Side-chain preferences at the interface between a nanobody and a NADAR domain

The starting design is a 125-residue nanobody that rests all three of its CDR loops on a largely helical face of a NADAR domain-containing protein from Glomerellales.

Target sequence: MIKFNCAEQFMMLCKAARFSDYDRQRRIMATDSPKEQKRLAKLTVNFTEARWDEVKSQVVEAGNLAKFNQNIHLQRKLLATGDRILCEAASRDRVWGIGYTAKHAMSQRKHWGENRLGKALMAVRTRLREAEEEQRRVERPWEYEVSRVTGT

Starting nanobody: EVQLLESGGGLVQPGGSLRLSCAASGRTALIQVMGWFRQAPGKGREFVATILRVGGITYYGDSVKGRFTISRDNSKNTAYLQMNSLRAEDTAVYYCAADLNIFNDLSGEDGYGYWGQGTQVTVSS

Structure prediction before any mutation:
């Protein structure tokens, strides 16, 4: 009865919800068409880019966390990045990426844009790490004791 | 593993109010949705309410809309169900539910992988 058909529907719903447009929310959930979902979300009453920008990254994080929660291989790839700074190397996107190509990213680090996607993925990585550590301590306490000894 | 523990159930008169709490523990960093279901004697589990971690998004069953409010304190990994204007037909065992996914049916019990043991709510004169 209440099911998102894709991550884009979830994002469009969150846009309408940010502005308490309940009619828009109902209409977005009533169609399976991504094109219609986007069209409806653009009609959100009292929409301002500033108020949407305040929550946009959290919405991207939630959609990505659900994706990673369902795919162990993606989880392992993301966790394998350790503590590296993640970025979307898109030369023309300073809101979701850093505004530079991968080749020039590090030399231009002080001039990066907001990198919202990279930040959302680092937040997902943190959540996955926390959950994996808790699981390890509960299921294998002897490995936790050995790790503490070897880590000193 | 995620474990859920409900509290706040009890006996209350018709028209009264009660607040249920559901505390999550374990791998709470991955929880995306928390909700409430209820089961009256001789009936199946009925969807009551659900709240997503992100977006301020809530959904309610038709029988409780306008009377019940679900909320969440992310710092305590706890969901709350404020129940107002209680009626005899609200008498049930109330179950907390949670899941790591937002793309299942949020109004169906099959959409949730983690469940509490339940707390009894009785509305009686």
């Amino acid at each position: 009865m209440i099911k998102f058909n894709c991550a884009e529907q979830f994002m469009m719903l969150c846009k309408a919800a940010r502005f308490s447009d309940y009619d828009r929310q109902r209409r977005i959930m009533a169609t399976d068409s991504p094109k219609e979902q986007k069209r409806l979300a653009k009609l959100t009453v009292n929409f301002t880019e500033a108020r949407w920008d305040e929550v946009k990254s959290q919405v991207v994080e939630a959609g990505n966390l659900a994706k990673f929660n369902q795919n162990i291989h993606l989880q392992r790839k993301l966790l394998a990045t350790g503590d590296r700074i993640l970025c979307e190397a898109a030369s023309r996107d300073r809101v979701w990426g850093i505004g530079y190509t991968a080749k020039h990213a590090m030399s231009q680090r002080k001039h990066w844009g907001e990198n919202r996607l990279g930040k959302a993925l680092m937040a997902v990585r943190t959540r996955l790490r926390e959950a994996e550590e808790e699981q390890r301590r509960v299921e294998r306490p002897w490995e936790y004791e050995v790790s503490r000894v070897t880590g000193t | 593993e995620v474990q859920l523990l409900e509290s706040g159930g009890g006996l209350v008169q018709p028209g009264g109010s009660l607040r249920l709490s559901c505390a999550a523990s374990g791998r709470t960093a991955l929880i995306q949705v928390m909700g409430w279901f209820r089961q009256a004697p001789g009936k199946g589990r009925e969807f009551v309410a659900t709240i997503l971690r992100v977006g301020g998004i809530t959904y309610y069953g038709d029988s409780v809309k306008g009377r019940f409010t679900i909320s969440r304190d992310n710092s305590k990994n706890t969901a709350y169900l404020q129940m107002n204007s209680l009626r005899a037909e609200d008498t049930a065992v109330y179950y907390c539910a949670a899941d790591l996914n937002i793309f299942n049916d949020l109004s169906g019990e099959d959409g949730y992988g983690y469940w509490g043991q339940g707390t009894q709510v009785t509305v009686s004169s």

All structures and binding effects here are model predictions, and experiments might show something different. Numbering is sequential along each chain, and residues belong to the nanobody unless marked as the target's.

CDR1 lies along the helix bearing target R127 and A131, while CDR2 covers a nonpolar patch around target F10 and V59. CDR3 spans target F4, A66 and N69 and pairs its backbone with that of target I2. Each mutant is compared with its parent, the best design so far.

The A29P mutation is predicted to boost affinity for the target. Proline keeps the backbone hydrogen bond to target R127 and packs against target E130 and now A131. Its ring may both fill space and stiffen CDR1. This mutant becomes the parent.

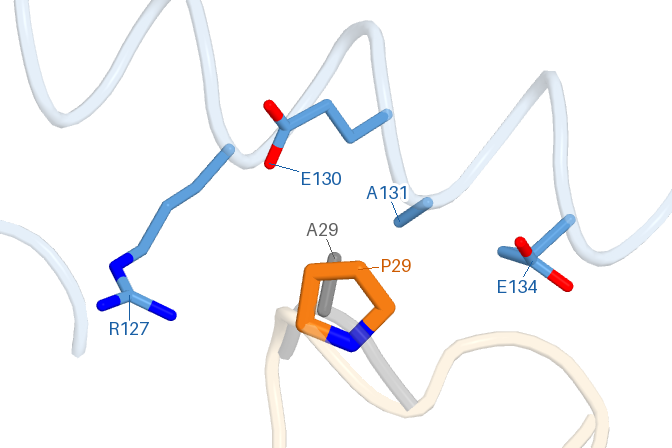
A29P beside target R127, E130, A131 and E134, with the old side chain gray, the new one orange and target residues blue. The close-ups each come from a single predicted structure, whose polar contacts are dashed; the text follows the consensus of the predictions, so the two can differ.

Modelled binding after L52M remains comparable. Methionine meets target F4 and F10 just as leucine does, suggesting that either nonpolar chain serves. The parent is retained.

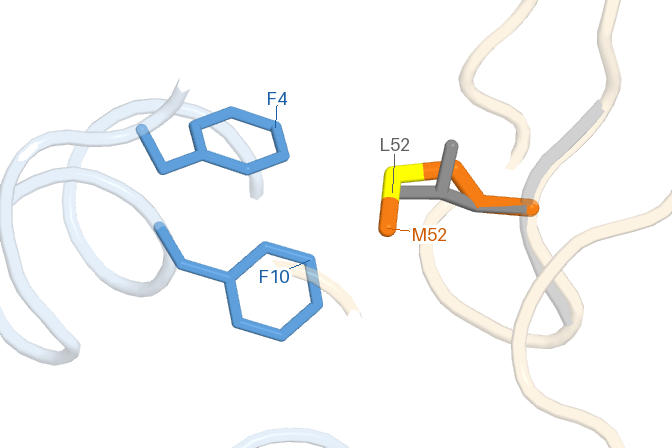
L52M beside target F4 and F10.

The computed interaction with the target benefits from G26D+G55L+G56D+I102L. Where glycine offered little contact, L55 packs against target C14 and V55, and its backbone hydrogen-bonds to target Q58. L102 keeps target F10 and adds F4, while the aspartates hardly engage. Added hydrophobic contact is a plausible cause, though no mutation is isolated. All four are carried forward.

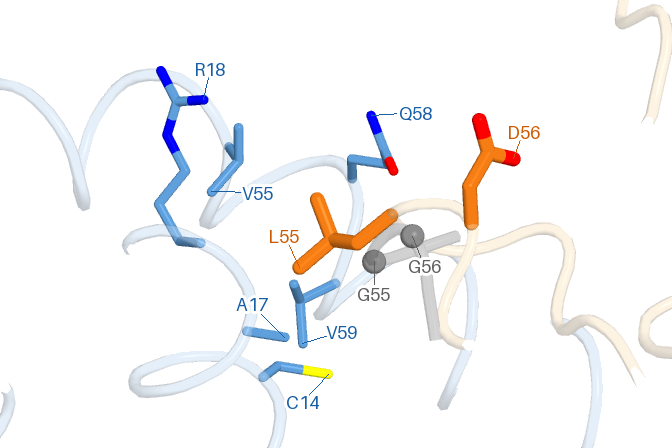
G55L and G56D near target C14, V55 and Q58.

In silico, D26G+T28A+L55M+F103P should lower affinity. A28 forfeits threonine's hydrogen bonds to target E134, and P103 only grazes target F4, where phenylalanine lay against F4, F10 and A66. These losses probably outweigh the new reach of M55 to target R18, and the mutant is dropped.

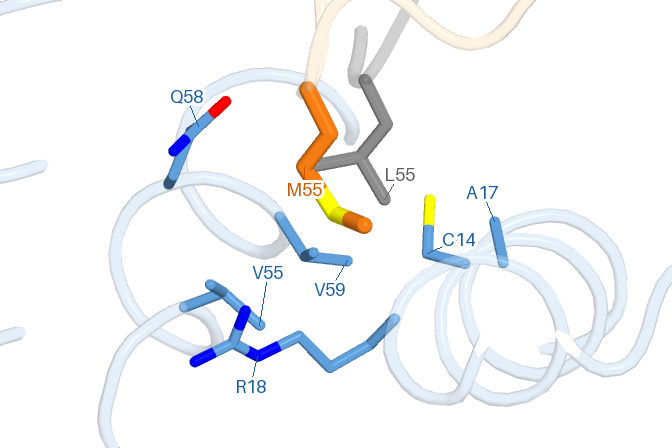
L55M beside target C14, R18 and V55.

The P29L+L55I+D105L+L106Y variant is predicted to be a much weaker binder than the parent. It alters residues that held the target at R127, C14, M1 and I2, but no reliable bound arrangement emerges, so the damage cannot be traced to particular contacts.

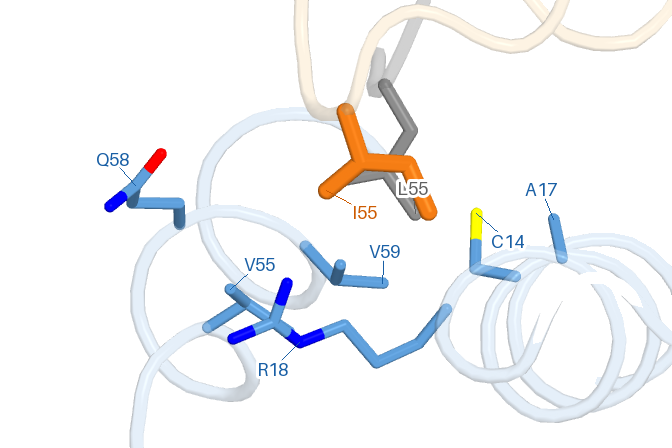
L55I with target C14, V55 and Q58.

The T28N+L52Y+R53V+V54T mutations are expected to compromise affinity severely. N28 loses the hydrogen bonds to target E134, and L30 loses its backbone bond to target N69. Y52 and T54 bring hydroxyls toward nonpolar target F4, F10 and V59, where shedding water may be costly. The parent stands.

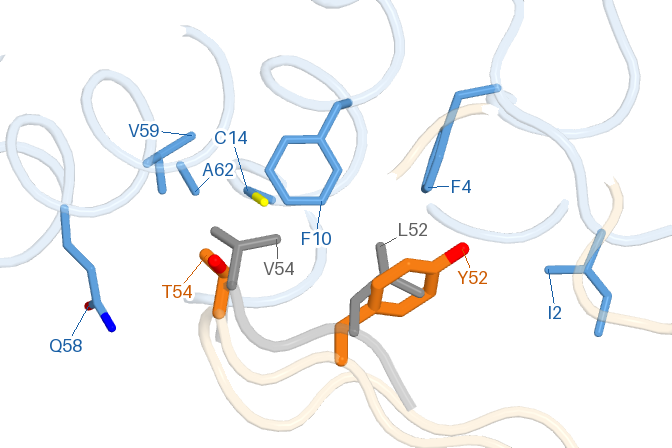
V54T and L52Y among target F4, F10, V59 and A62.

Predicted binding after D26G+P29A+L55G+L100F deteriorates sharply. A29 makes a backbone bond to target E134 in place of R127 and gives up proline's packing, G55 leaves target C14 and V55, and F100 merely preserves the contacts with target N69. This fits a role for P29 and L55, both of which stay, without separating their effects.

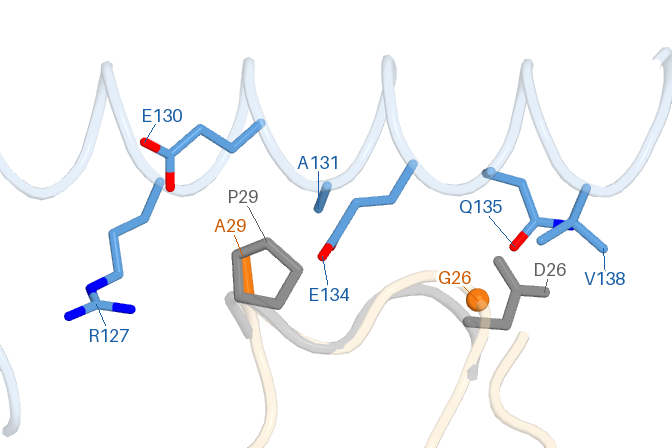
P29A and D26G along target R127, A131, E134 and V138.

The modelled interaction is essentially unaffected by R53I. Arginine sits near the like charge of target R127, whereas isoleucine makes no lasting contact. Removing that apparent repulsion seems to gain little, and the mutation is not kept.

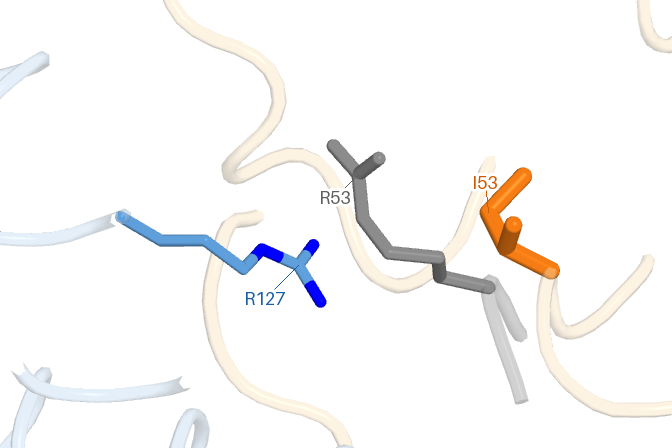
R53I near target R127.

In silico, F103W should not appreciably alter affinity. Tryptophan covers target F4, F10 and A66 as phenylalanine does, so the site appears to accept a larger aromatic ring without rewarding it. F103 stays.

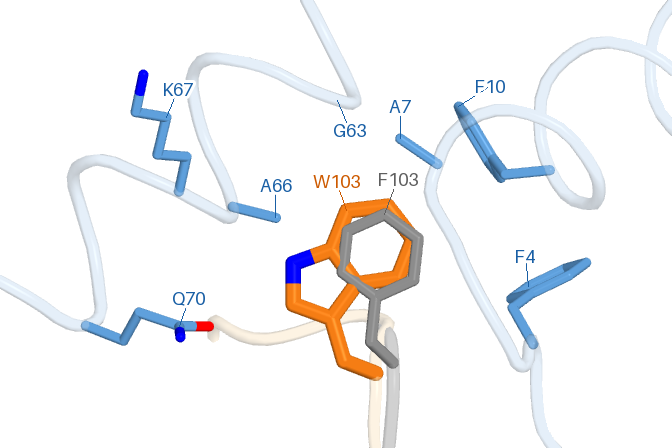
F103W beside target F4, F10 and A66.

The R27H+L52H+Y59H+D105I variant is computed to bind far more weakly than the parent. The replaced L52, Y59 and D105 engaged target F4, I2 and M1, so disruption around the target's N-terminus is possible. The mutant cannot be placed dependably, however, and its contacts are unknown.

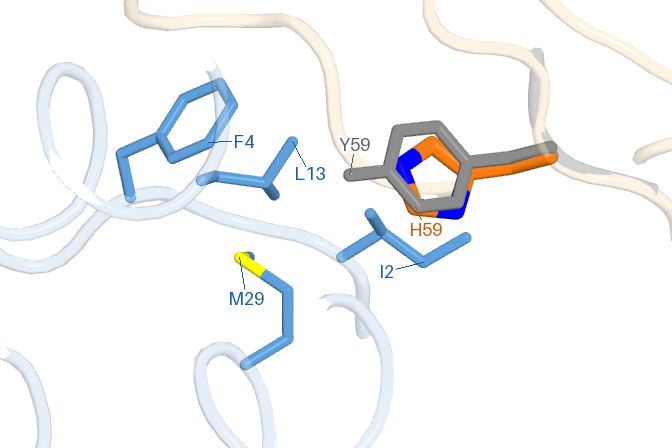
Y59H, with the mutant laid onto the parent's pose, near target I2, F4, L13 and M29.

The D26G+L52M+R53Y+D99S mutations are predicted to boost affinity. M52 touches target F10 as well as F4, and Y53 removes the charge near target R127, while G26, Y53 and S99 make little or no contact. Nearby, L102 gains target A62 and F103 gains target G63. Since L52M and a different replacement of R53 were each neutral in earlier parents, the contacts single out no cause. This mutant becomes the parent.

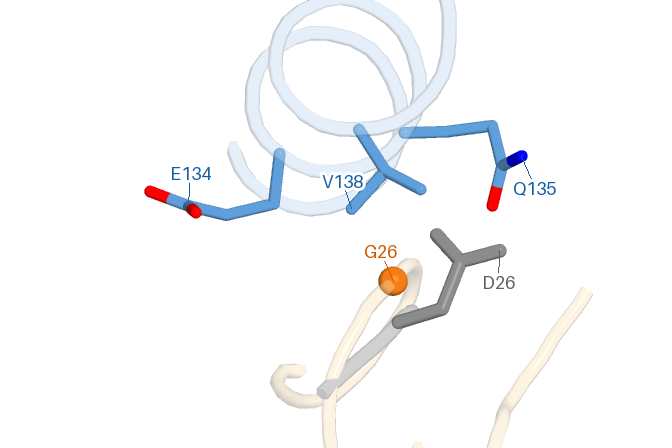
D26G near target E134, Q135 and V138.

Modelled binding after R27G+L55M+L102Y+F103A deteriorates. A103 scarcely reaches the surface that phenylalanine covered, and G27 trades packing against target A131 and Q135 for a backbone bond to E134. Y102 spreads onto target G63 and A66, and M55 onto target R18, apparently without compensating. The parent is kept.

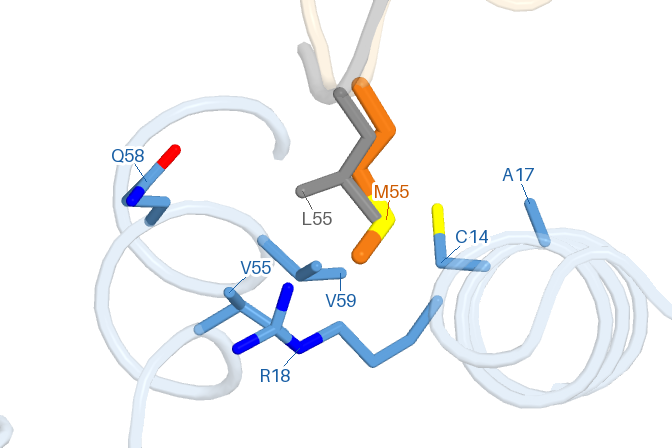
L55M among target C14, R18, V55 and Q58.

The computed interaction suffers greatly with Q32Y. Glutamine hydrogen-bonds to the backbone of target A62 and lies against L65 and A66. Tyrosine touches target A62 and L65 but loses that bond. As the only mutation, it shows that this position matters, probably because a bulky ring cannot reproduce the amide's hydrogen-bond geometry. Q32 is retained.

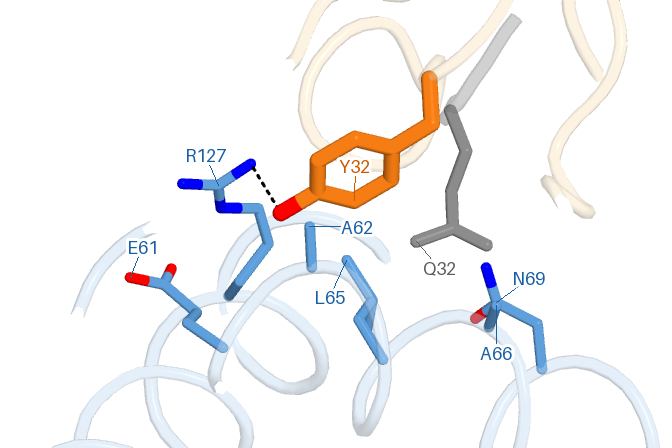
Q32Y beside target A62, L65 and A66.

In silico, R27K+Y59L+L100Y+S107T should lower affinity. K27 adds a salt bridge to target E132 and Y100 keeps hold of target N69, but L59 and T107 both let go of target I2. A surface ion pair may be poor payment for that lost packing and hydrogen bonding, and the mutant is set aside.

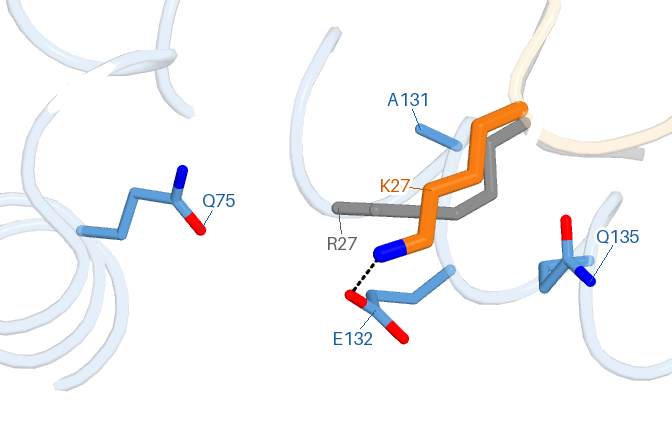
R27K near target A131, E132 and Q135.

The G26W+R27M+L30F+L100D variant is expected to be a weaker binder than the parent. F30 retains only target A131, losing leucine's contacts with R127 and L128 and its backbone bond to N69. D100 keeps its own bond to target N69 but not the packing, and M27 disengages. The new contact of W26 with target E134 seems insufficient to offset this.

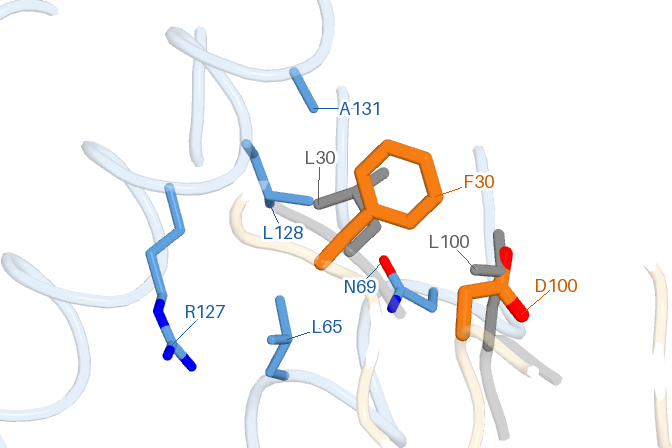
L30F and L100D among target N69, R127, L128 and A131.

The P29S+L102F+F103L+S107F mutations are predicted to compromise affinity heavily. S29 adds a hydrogen bond to target R127 but abandons E130, A131 and E134. F102 expands over target G63 and A66 as L103 retreats to target F4 alone. F107 lies against target M1 and I2, but the hydrogen bonds from positions 107 and 105 to the target I2 backbone disappear. Any of these losses could contribute, and the parent stands.

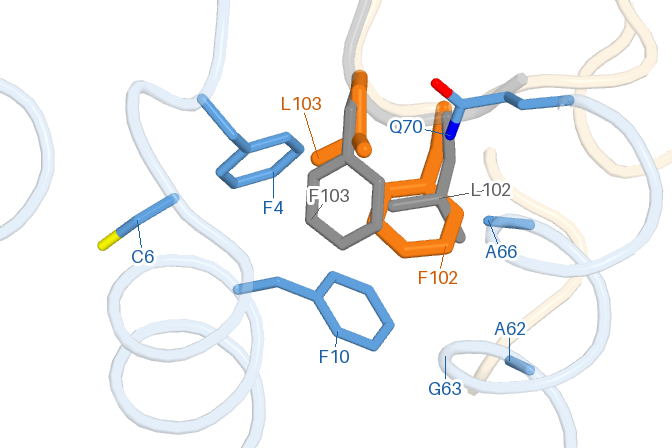
L102F and F103L beside target F4, F10, G63 and A66.

The best design overall is A29P+L52M+R53Y+G55L+G56D+D99S+I102L, with position 26 back at glycine. It is predicted to bind far better than the starting nanobody, and its interface is modelled with confidence.

Final nanobody: EVQLLESGGGLVQPGGSLRLSCAASGRTPLIQVMGWFRQAPGKGREFVATIMYVLDITYYGDSVKGRFTISRDNSKNTAYLQMNSLRAEDTAVYYCAASLNLFNDLSGEDGYGYWGQGTQVTVSS

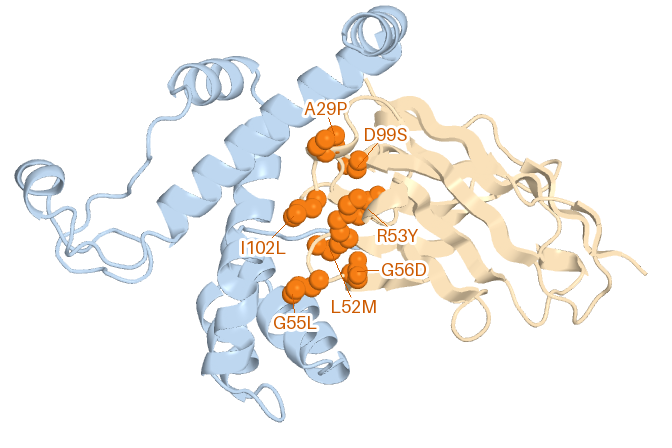
The final complex, with the target pale blue, the nanobody pale orange and side chains that differ from the start as orange spheres.

Against this target, the predictions favor a hydrophobic centre bordered by hydrogen bonds to backbone groups. Target F4, F10 and A66 suit a large aromatic residue at 103, supported by leucine at 102 and leucine or methionine at 52, while V54 and L55 extend the nonpolar cover toward target V59 and C14. In CDR1, single mutations support proline at 29 and glutamine at 32. The evidence for L30, and for Y59, D105, L106 and S107 around target I2, comes only from combined mutations. The predictions disfavor tyrosine at 32 and, less separably, small residues at 103, polar groups at 52 and 54, and changes that loosen the hold on the target's N-terminus.